Designing an antibody Fv against an HMA domain-containing protein

The target was an HMA domain-containing protein with this sequence: MTSHRYEFRIAGHLAPSTREAFEGMTVRDAPPETVVRGTVVDDAHLHGVLALIQDLGLQVVAVQRVED

The starting design was an antibody Fv: VH: QVQLVQSGAEVKKPGSSVKVSCKASGYTFTDAWINWVRQAPGQGLEWMGRIDPKYGRTDYNGKFKGRVTITADKSTSTAYMELSSLRSEDTAVYYCARQGVYDIADIYWGQGTLVTVSS VL: DIVMTQTPLSLPVTPGEPASISCRSSKSLQYFNGPSLLYWYLQKPGQSPQLLIYQASKRASGVPDRFSGSGSGTDFTLKISRVEAEDVGVYYCAQTTGGSTTFGGGTKVEIK

Computed backbone of the complex, before any changes:
């Protein structure tokens, strides 16, 4: 798998303490959601970001591969 | 102000069950996970499980999964932990602890509930 | 299961001197994109635990800056630059992976 940009839509508004966990990615508000966006280099990276979201106790609304 | 007030101490016989309550106030009950953690006398902390009160989702420590049931009542803002088939090694202080769903640094603990299991 | 090992088990200190506590996990706590979800708690005598550090190095609100956390992956350290009498108690590291939490065995800090 080649590198692609992904957008992770997360339910709710993430406080700064939680947003800090998404190192190397951009985090923006899109009420009623928070959007995390960044480059994913392979399948292991994609699963790692999803595992992080789950381990933080957050709910994924959508995952989209996006154009540069 | 956030408060987690737990039910009072209990003395139980082996083989019975105990249900500890944790009443939350000072925040929106569905905006935080409720964790349950126990501490045997002179020992460390042991996580038992948690519940997301908004959706009723639970996660359990596999050590306890067959014996622990965690529930929540949104109408009373109260979480419950029930431990069945009690043994003497279940003697411990049982804590509830909230963790904000959207703020991983927003953590607050109840006062603890002593459960003593003796014959 | 992830095992968390703390050292030392007991740490007698003189007030005003530094203290250092080590926590090691049996598996890496680092997610691909960098964070390690490692927490430090203090349980003062007769009290419930309180959060000191989250994400290995970030101080919780109201925690004095004499407390600092460091490390990543499997090796983590909590440092107290100058121990005060109010810092006595048992310190626990903790991790959350797969929706479960594991605590270290604890380190008792006491005044000698």
């Amino acid at each position: 798998m080649t590198s692609h940009r992904y957008e992770f839509r997360i339910a709710g508004h993430l406080a700064p303490s939680t947003r800090e966990a998404f190192e190397g990615m951009t985090v923006r508000d899109a009420p009623p959601e928070t959007v995390v966006r960044g480059t994913v280099v392979d399948d292991a990276h994609l699963h790692g970001v999803l595992a992080l979201i789950q381990d933080l106790g957050l709910q994924v609304v959508a995952v989209q591969r996006v154009e540069d | 102000q956030v408060q987690l007030v737990q039910s009072g101490a209990e003395v139980k016989k082996p083989g019975s069950s105990v249900k500890v309550s944790c009443k939350a106030s000072g925040y929106t009950f569905t905006d935080a996970w409720i964790n349950w953690v126990r501490q045997a006398p002179g020992q460390g902390l042991e996580w038992m499980g948690r519940i997301d009160p908004k959706y009723g989702r639970t996660d359990y420590n596999g050590k306890f999964k067959g014996r622990v049931t965690i529930t929540a009542d949104k109408s009373t803002s109260t979480a419950y932990m029930e431990l069945s088939s009690l043994r003497s090694e279940d003697t411990a202080v049982y804590y509830c602890a909230r963790q904000g769903v959207y703020d991983i640094a927003d953590i607050y603990w109840g006062q603890g509930t002593l459960v003593t299991v003796s014959s | 299961d992830i095992v968390m090992t703390q050292t030392p088990l007991s740490l007698p200190v003189t007030p005003g001197e530094p203290a250092s506590i080590s926590c090691r996990s049996s598996k890496s706590l680092q997610y691909f994109n960098g964070p390690s979800l490692l927490y430090w708690y203090l349980q003062k005598p007769g009290q419930s635990p309180q959060l000191l550090i989250y994400q290995a190095s970030k101080r919780a609100s109201g925690v004095p800056d004499r407390f600092s956390g460091s490390g990543s992956g499997t090796d983590f350290t909590l440092k107290i630059s100058r121990v005060e009498a109010e810092d006595v108690g048992v310190y626990y590291c903790a991790q959350t992976t797969g929706g479960s939490t594991t605590f270290g065995g604890g380190t008792k800090v006491e005044i000698k």

Binder residues carry the prefix H: for the heavy chain or L: for the light chain, and target residues carry none. Numbering runs sequentially along each chain rather than following an antibody scheme.

The site had two parts. One ran from Ala11 through a loop into a short helix bearing Ser17, Thr18, Glu20 and Ala21, and on to Met25. The other was the helix from His45 to Leu56 and the loop after it. At the start, CDR-H3 lay mainly along the first part, CDR-L2 sat beside Glu20 and Ala21, and CDR-L1 covered Leu52 and Asp55.

All structures were models, and every gain, loss or tie in binding was calculated rather than measured. Each round was compared with the parent sequence, meaning the best design up to that point.

Round 1. Mutating L:Thr97 to Ser was predicted to be neutral. Both residues only grazed Asp55 from CDR-L3, so the methyl group that was removed probably contributed little. The parent sequence was retained.

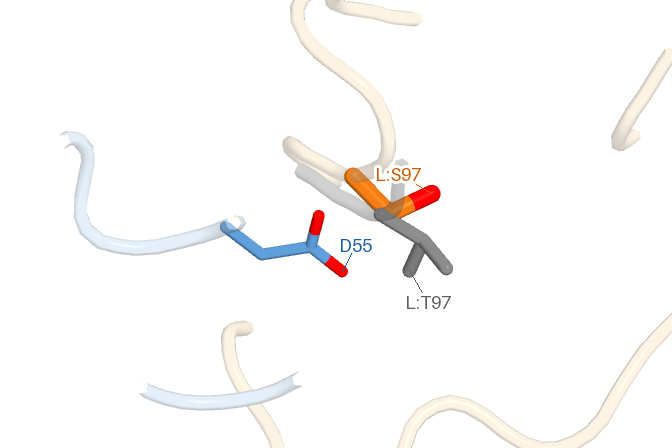
L:Thr97 to Ser beside Asp55, with the old side chain in gray, the new one in orange and the target in blue. The close-ups each come from a single predicted structure, whose polar contacts are dashed; the text counts only contacts that most of the models share.

Round 2. The combination of H:Asp103 to Glu, L:Tyr31 to Ala and L:Asn33 to Lys was predicted to impair binding severely. The complex could no longer be modelled reliably. In the parent, H:Asp103 rested on Ala15 and hydrogen-bonded to Ser17, while L:Tyr31 lay against Ala51, Leu52 and Asp55 and hydrogen-bonded to that aspartate. L:Asn33 merely brushed Glu23 and His45. Losing the tyrosine ring was a plausible cause, but the three effects could not be separated. None of the mutations was kept.

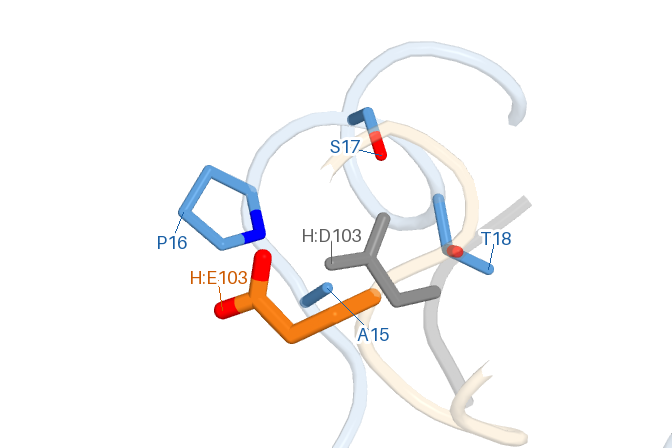
H:Asp103 to Glu, shown with Ala15, Pro16, Ser17 and Thr18.

Round 3. Changing H:Gly100 to Asp left computed binding about the same. Neither residue made lasting contact with the target, so this CDR-H3 position seemed to tolerate a charged side chain without profiting from it. Glycine stayed.

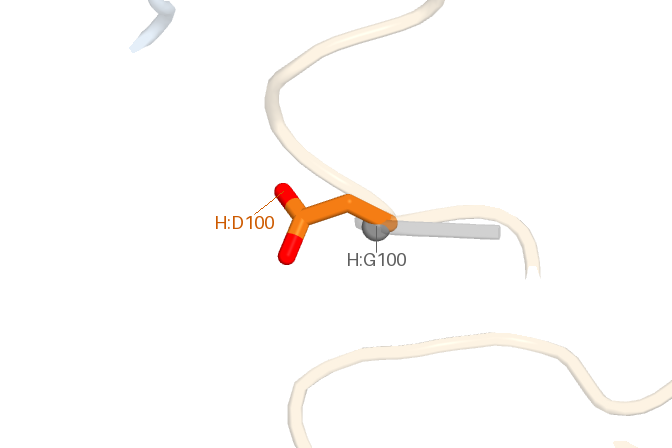
H:Gly100 to Asp, with no target residue near enough to be drawn.

Round 4. With H:Arg50 to Lys, L:Leu37 to Val and L:Tyr54 to Arg, computed binding went down sharply. No dependable binding geometry emerged. H:Arg50 had not steadily touched the target, but L:Leu37 had nestled against Leu52, Asp55 and Leu56. The framework residue L:Tyr54 had lain on Ser17 and hydrogen-bonded to Glu20. Valine has less reach than leucine, and arginine, though opposite in charge to Glu20, lacks the aromatic ring. Either could have mattered, and the set was discarded.

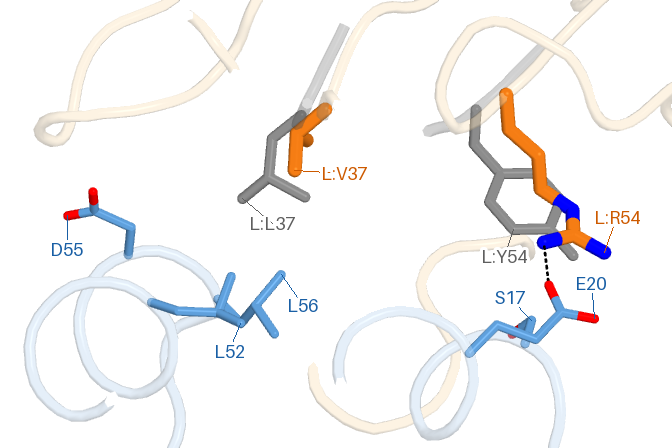
L:Tyr54 to Arg and L:Leu37 to Val, shown with Ser17, Glu20, Leu52, Asp55 and Leu56.

Round 5. On its own, L:Leu37 to Tyr was predicted to be strongly deleterious. The model gave no trustworthy placement of the Fv. Leucine had met the target's Leu52 and Leu56 with a matching aliphatic surface, and a larger, rigid ring with a polar tip probably could not fit there. Leucine remained.

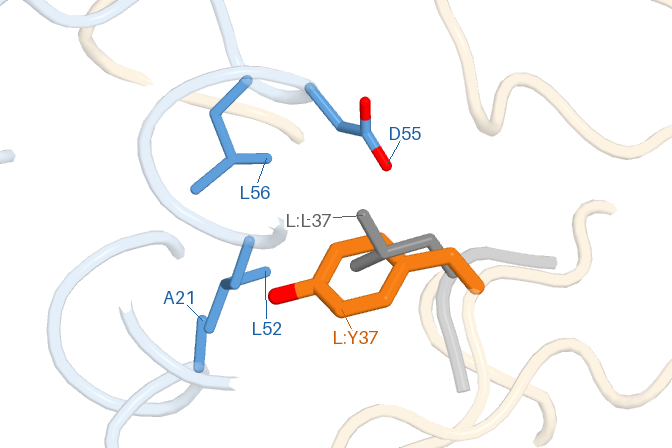
L:Leu37 to Tyr among Ala21, Leu52, Asp55 and Leu56.

Round 6. Mutating H:Gln99 to Arg was predicted to improve binding. Glutamine had made no persistent target contact, whereas the longer arginine reached from CDR-H3 to hydrogen-bond with the backbone of Leu56. That residue ends a helix, where exposed carbonyl oxygens suit a positively charged donor, which likely explained the gain. This design became the parent sequence.

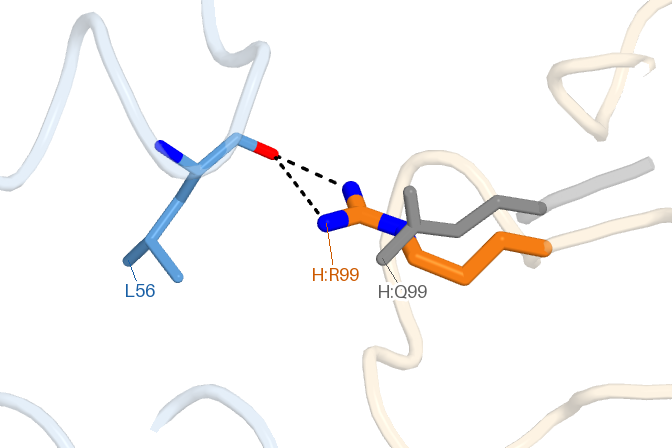
H:Gln99 to Arg near Leu56.

Round 7. Computed binding went down when H:Tyr55 to Trp was paired with H:Tyr102 to Trp. In CDR-H2, H:Trp55 lost the tyrosine's faint contact with Gln59. H:Trp102 still covered Gly12, His13 and Leu14, kept its main-chain bonds to Ala15 and Thr18, and gained a hydrogen bond to the Ala11 backbone, but it left Leu58. Backbone hydrogen bonds from H:Asp103 to Thr18 and from H:Ile104 to Ser17 also disappeared, suggesting that the bulkier ring shifted the loop. Neither mutation was adopted.

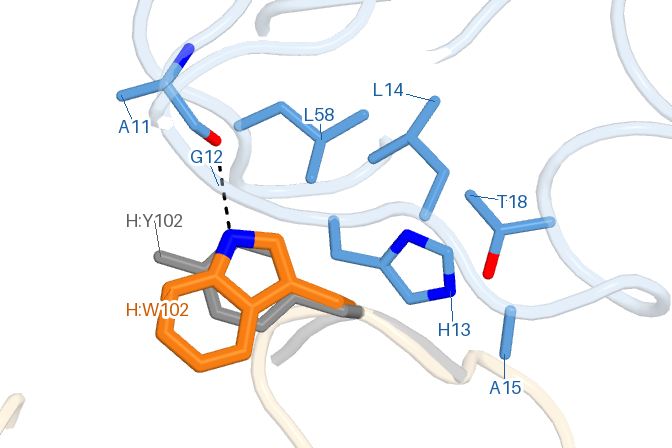
H:Tyr102 to Trp, shown with Ala11 through Ala15, Thr18 and Leu58.

Round 8. Together, H:Arg57 to Tyr, H:Tyr102 to Asn and L:Leu37 to Val were predicted to be highly deleterious. H:Tyr57 lost the arginine's glancing contact with Gly57. H:Asn102 gave up Gly12 and Leu58 but hydrogen-bonded to the backbone of Ala11 and His13, while H:Ile104 lost its bond to Ser17. L:Val37 touched Leu56 but no longer reached Leu52. Along with rounds 4 and 5, this suggested a narrow size preference at L:37, although valine was never tested alone. The parent sequence stood.

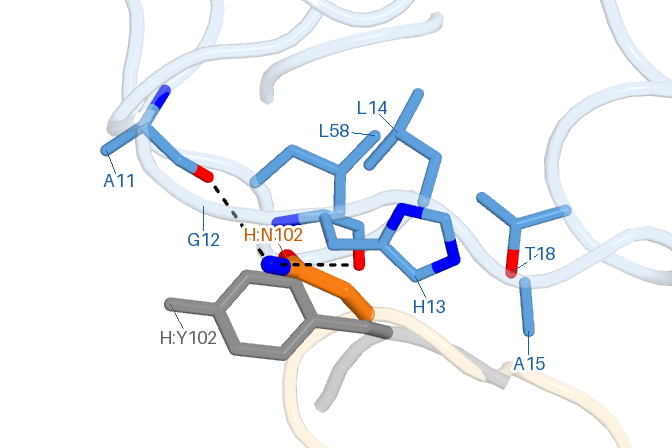
H:Tyr102 to Asn, shown with Ala11 through Ala15, Thr18 and Leu58.

Round 9. H:Ile104 to Leu with L:Tyr31 to Phe was predicted to impair binding greatly. The modelled complex became too uncertain to interpret. H:Ile104 had fitted against Ser17, Thr18 and Leu56, bridging both parts of the site, and leucine branches at a different carbon. Phenylalanine lacks the hydroxyl with which L:Tyr31 could bond to Asp55. One or both of these conservative changes apparently disturbed a precise fit, and both were dropped.

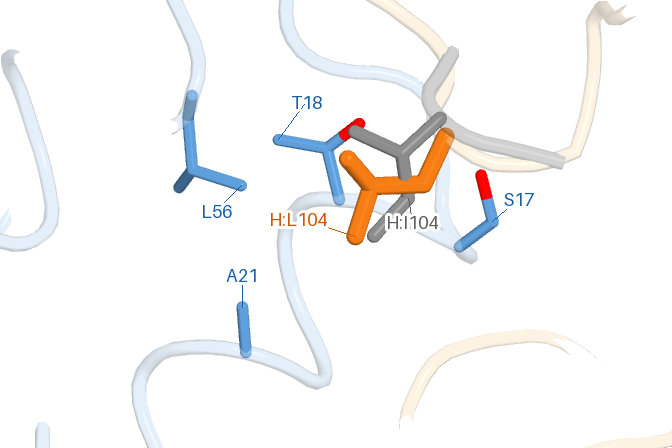
H:Ile104 to Leu, shown with Ser17, Thr18, Ala21 and Leu56.

Round 10. L:Gln55 to Leu with L:Thr97 to Ser was predicted to be beneficial. Glutamine had touched Ala21, and leucine lay against both Ala21 and Glu20, whose side chain has a nonpolar stem. L:Tyr54 also settled onto Glu20, and L:Leu37 onto Asp55. L:Ser97 still only grazed Asp55 and had been neutral in round 1, so leucine was the likelier source of the gain. Both mutations entered the parent sequence.

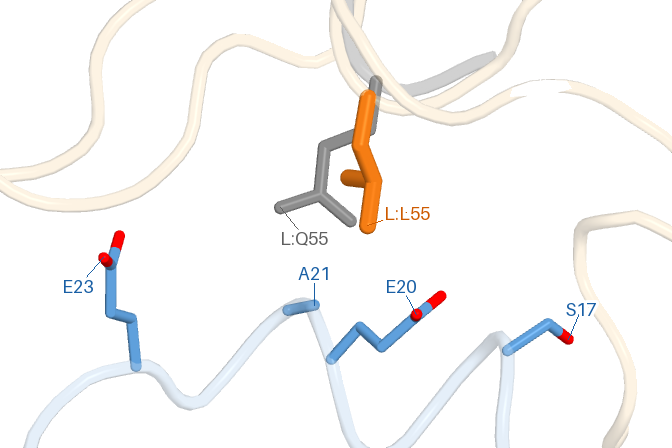
L:Gln55 to Leu, shown with Ser17, Glu20, Ala21 and Glu23.

Round 11. After H:Gly100 to Ser and the reversion of L:Leu55 to Gln, computed binding went down. H:Ser100 had no steady contact with the target. L:Gln55 hydrogen-bonded to Glu23, but both it and L:Tyr54 lost their packing against Glu20. H:Tyr102 also left Leu58, and H:Ile104 lost its bond to Ser17. Although serine may have contributed, the result again suggested that nonpolar contact at L:55 was worth more than a hydrogen bond. The parent was unchanged.

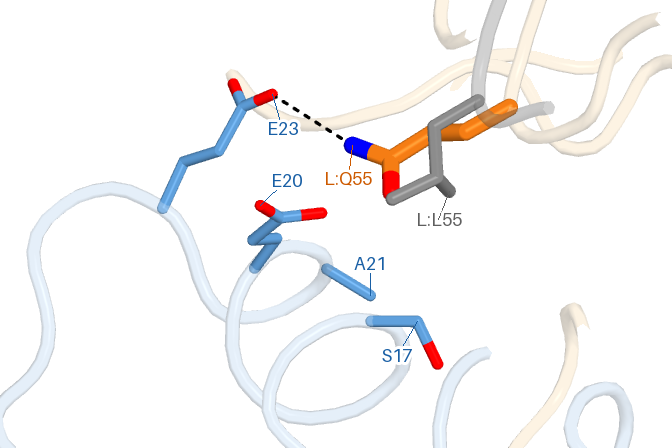
L:Leu55 to Gln, shown with Ser17, Glu20, Ala21 and Glu23.

Round 12. With H:Tyr102 to Asn, L:Pro35 to Val and L:Gly98 to Gln, computed binding went up. H:Asn102 traded the ring's broad coverage for a hydrogen bond to the Ala11 backbone, while retaining His13, Leu14 and the main-chain bonds to Ala15 and Thr18. L:Val35 stayed on Ala21 and exchanged Leu52 for Glu23. L:Gln98 preserved the backbone bond to Asp55. Elsewhere, H:Trp33 gained a hydrogen bond to the Gly57 backbone, and L:Phe32 moved off Val41 and onto Met25 and Gly48.

No single mutation could be credited. However, H:Asn102 had also appeared in round 8, so that loss probably arose from its companions or its context. All three mutations were carried forward.

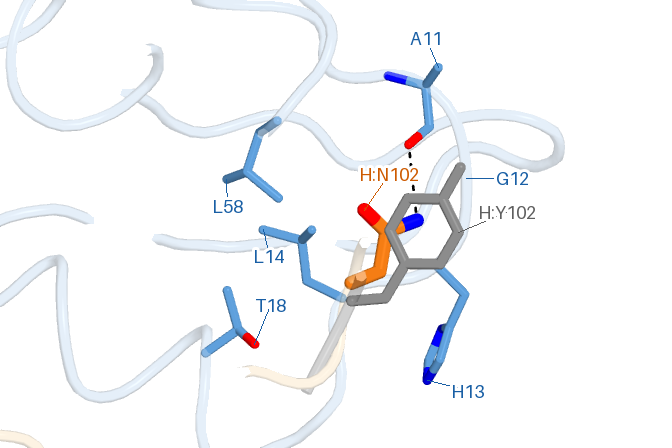
H:Tyr102 to Asn, shown with Ala11 through Leu14, Thr18 and Leu58.

Round 13. The pair L:Asn33 to Lys and L:Val35 to Thr was predicted to be deleterious. In this parent, L:Asn33 hydrogen-bonded to the backbone of Ala21 and Glu23. Lysine scarcely touched Glu23 despite their opposite charges. L:Thr35 gained a bond to the Ala21 backbone and traded Glu23 for Leu52, while H:Trp33 lost its bond to Gly57. The new bond apparently did not compensate for those lost, and the pair was set aside.

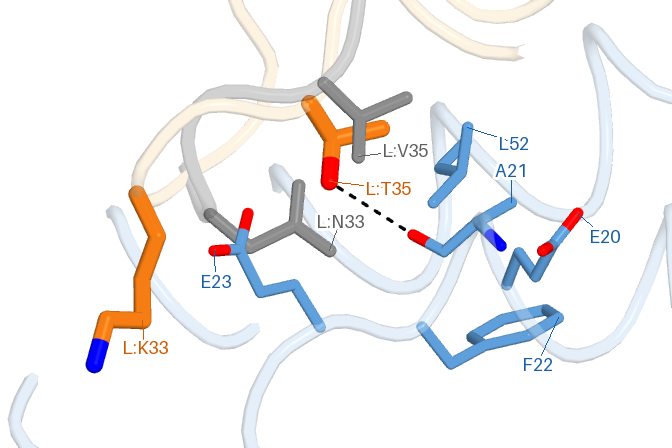
L:Val35 to Thr and L:Asn33 to Lys, shown with Glu20 through Glu23 and Leu52.

Round 14. L:Val35 to Met with L:Tyr54 to Trp was predicted to impair binding. Methionine met Ala21 and Glu23 just as valine had. Tryptophan lay on Ser17 and Thr18 but lost both the packing and the hydrogen bond with Glu20, the more evident explanation for the decline. Neither mutation was retained.

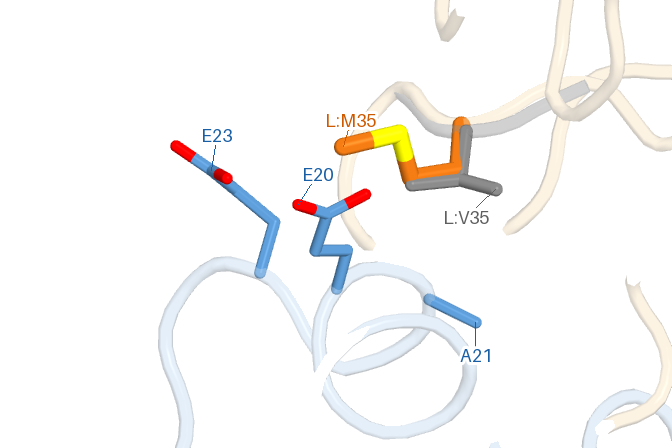
L:Val35 to Met beside Glu20, Ala21 and Glu23.

Round 15. Computed binding went down steeply with H:Ile104 to Val, L:Tyr31 to Ser and L:Leu55 to Met. H:Val104 held Ser17 and Thr18 but fell short of Leu56. L:Ser31 only brushed Leu52, giving up the ring's packing and the bond to Asp55. L:Met55 kept leucine's contacts. H:Asn102 gained a bond to the His13 backbone, but L:Phe32 left Met25 and L:Asn33 packed less on Glu23. The two shortened side chains probably weakened the hold on the Leu52 to Leu56 surface, and the parent sequence stayed.

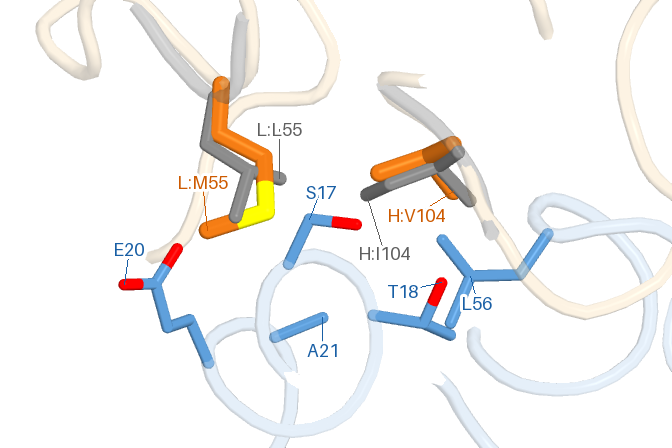
H:Ile104 to Val and L:Leu55 to Met, shown with Ser17, Thr18, Glu20, Ala21 and Leu56.

Round 16. Combining H:Asp103 to Val with L:Ser97 to His was predicted to be deleterious. Valine still touched Ala15, but the hydrogen bonds to Ser17 and Thr18 vanished. L:His97 only grazed Asp55, as serine had, and H:Asn102 again bonded to the His13 backbone. Aspartate is well suited to accepting hydrogen bonds at the start of a helix, so its removal was the likelier cause. Both mutations were rejected.

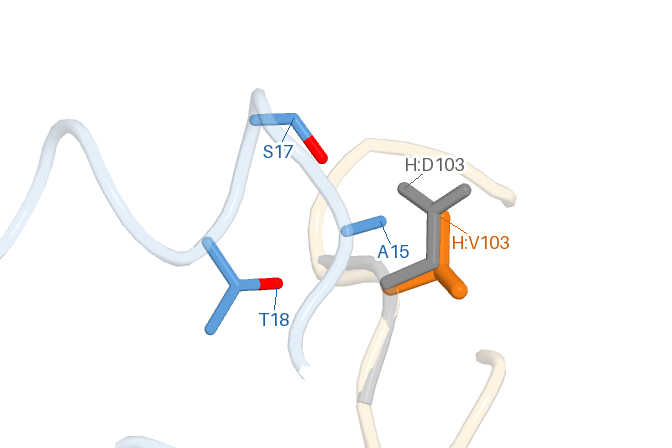
H:Asp103 to Val, shown with Ala15, Ser17 and Thr18.

The best design came from round 12 and was predicted to bind far better than the start, with a confidently modelled interface. It carried H:Arg99, H:Asn102, L:Val35, L:Leu55, L:Ser97 and L:Gln98.

Its sequence was: VH: QVQLVQSGAEVKKPGSSVKVSCKASGYTFTDAWINWVRQAPGQGLEWMGRIDPKYGRTDYNGKFKGRVTITADKSTSTAYMELSSLRSEDTAVYYCARRGVNDIADIYWGQGTLVTVSS VL: DIVMTQTPLSLPVTPGEPASISCRSSKSLQYFNGVSLLYWYLQKPGQSPQLLIYLASKRASGVPDRFSGSGSGTDFTLKISRVEAEDVGVYYCAQTSQGSTTFGGGTKVEIK

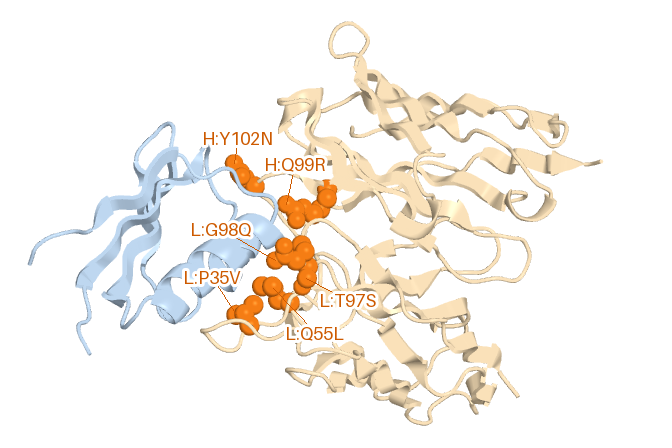
The final complex, with the target in pale blue, the binder in pale orange and side chains that differ from the start as orange spheres.

Overall, the predictions favored a close fit over Leu52, Asp55 and Leu56, supplied by tyrosine at L:31, leucine at L:37 and isoleucine at H:104. Around the short helix, they favored aspartate at H:103 for Ser17, tyrosine at L:54 for Glu20, and nonpolar leucine at L:55 over Glu20 and Ala21. Exposed target backbone suited hydrogen-bond donors: H:Arg99 at Leu56, H:Trp33 at Gly57, L:Asn33 at Ala21 and Glu23, and H:Asn102 at Ala11. The main-chain bonds from H:102 to Ala15 and Thr18 survived with tyrosine, tryptophan or asparagine, while L:97 and H:100 offered little direct contact.

The predictions argued against extra bulk at L:37. They also disfavored shortening or reshaping the side chains at L:31, L:37 and H:104, and replacing L:Tyr54 or L:Asn33 with a positive residue merely because a glutamate lay nearby. Apart from H:Arg99 and the tyrosine at L:37, these preferences were inferred largely from mutations made in combination.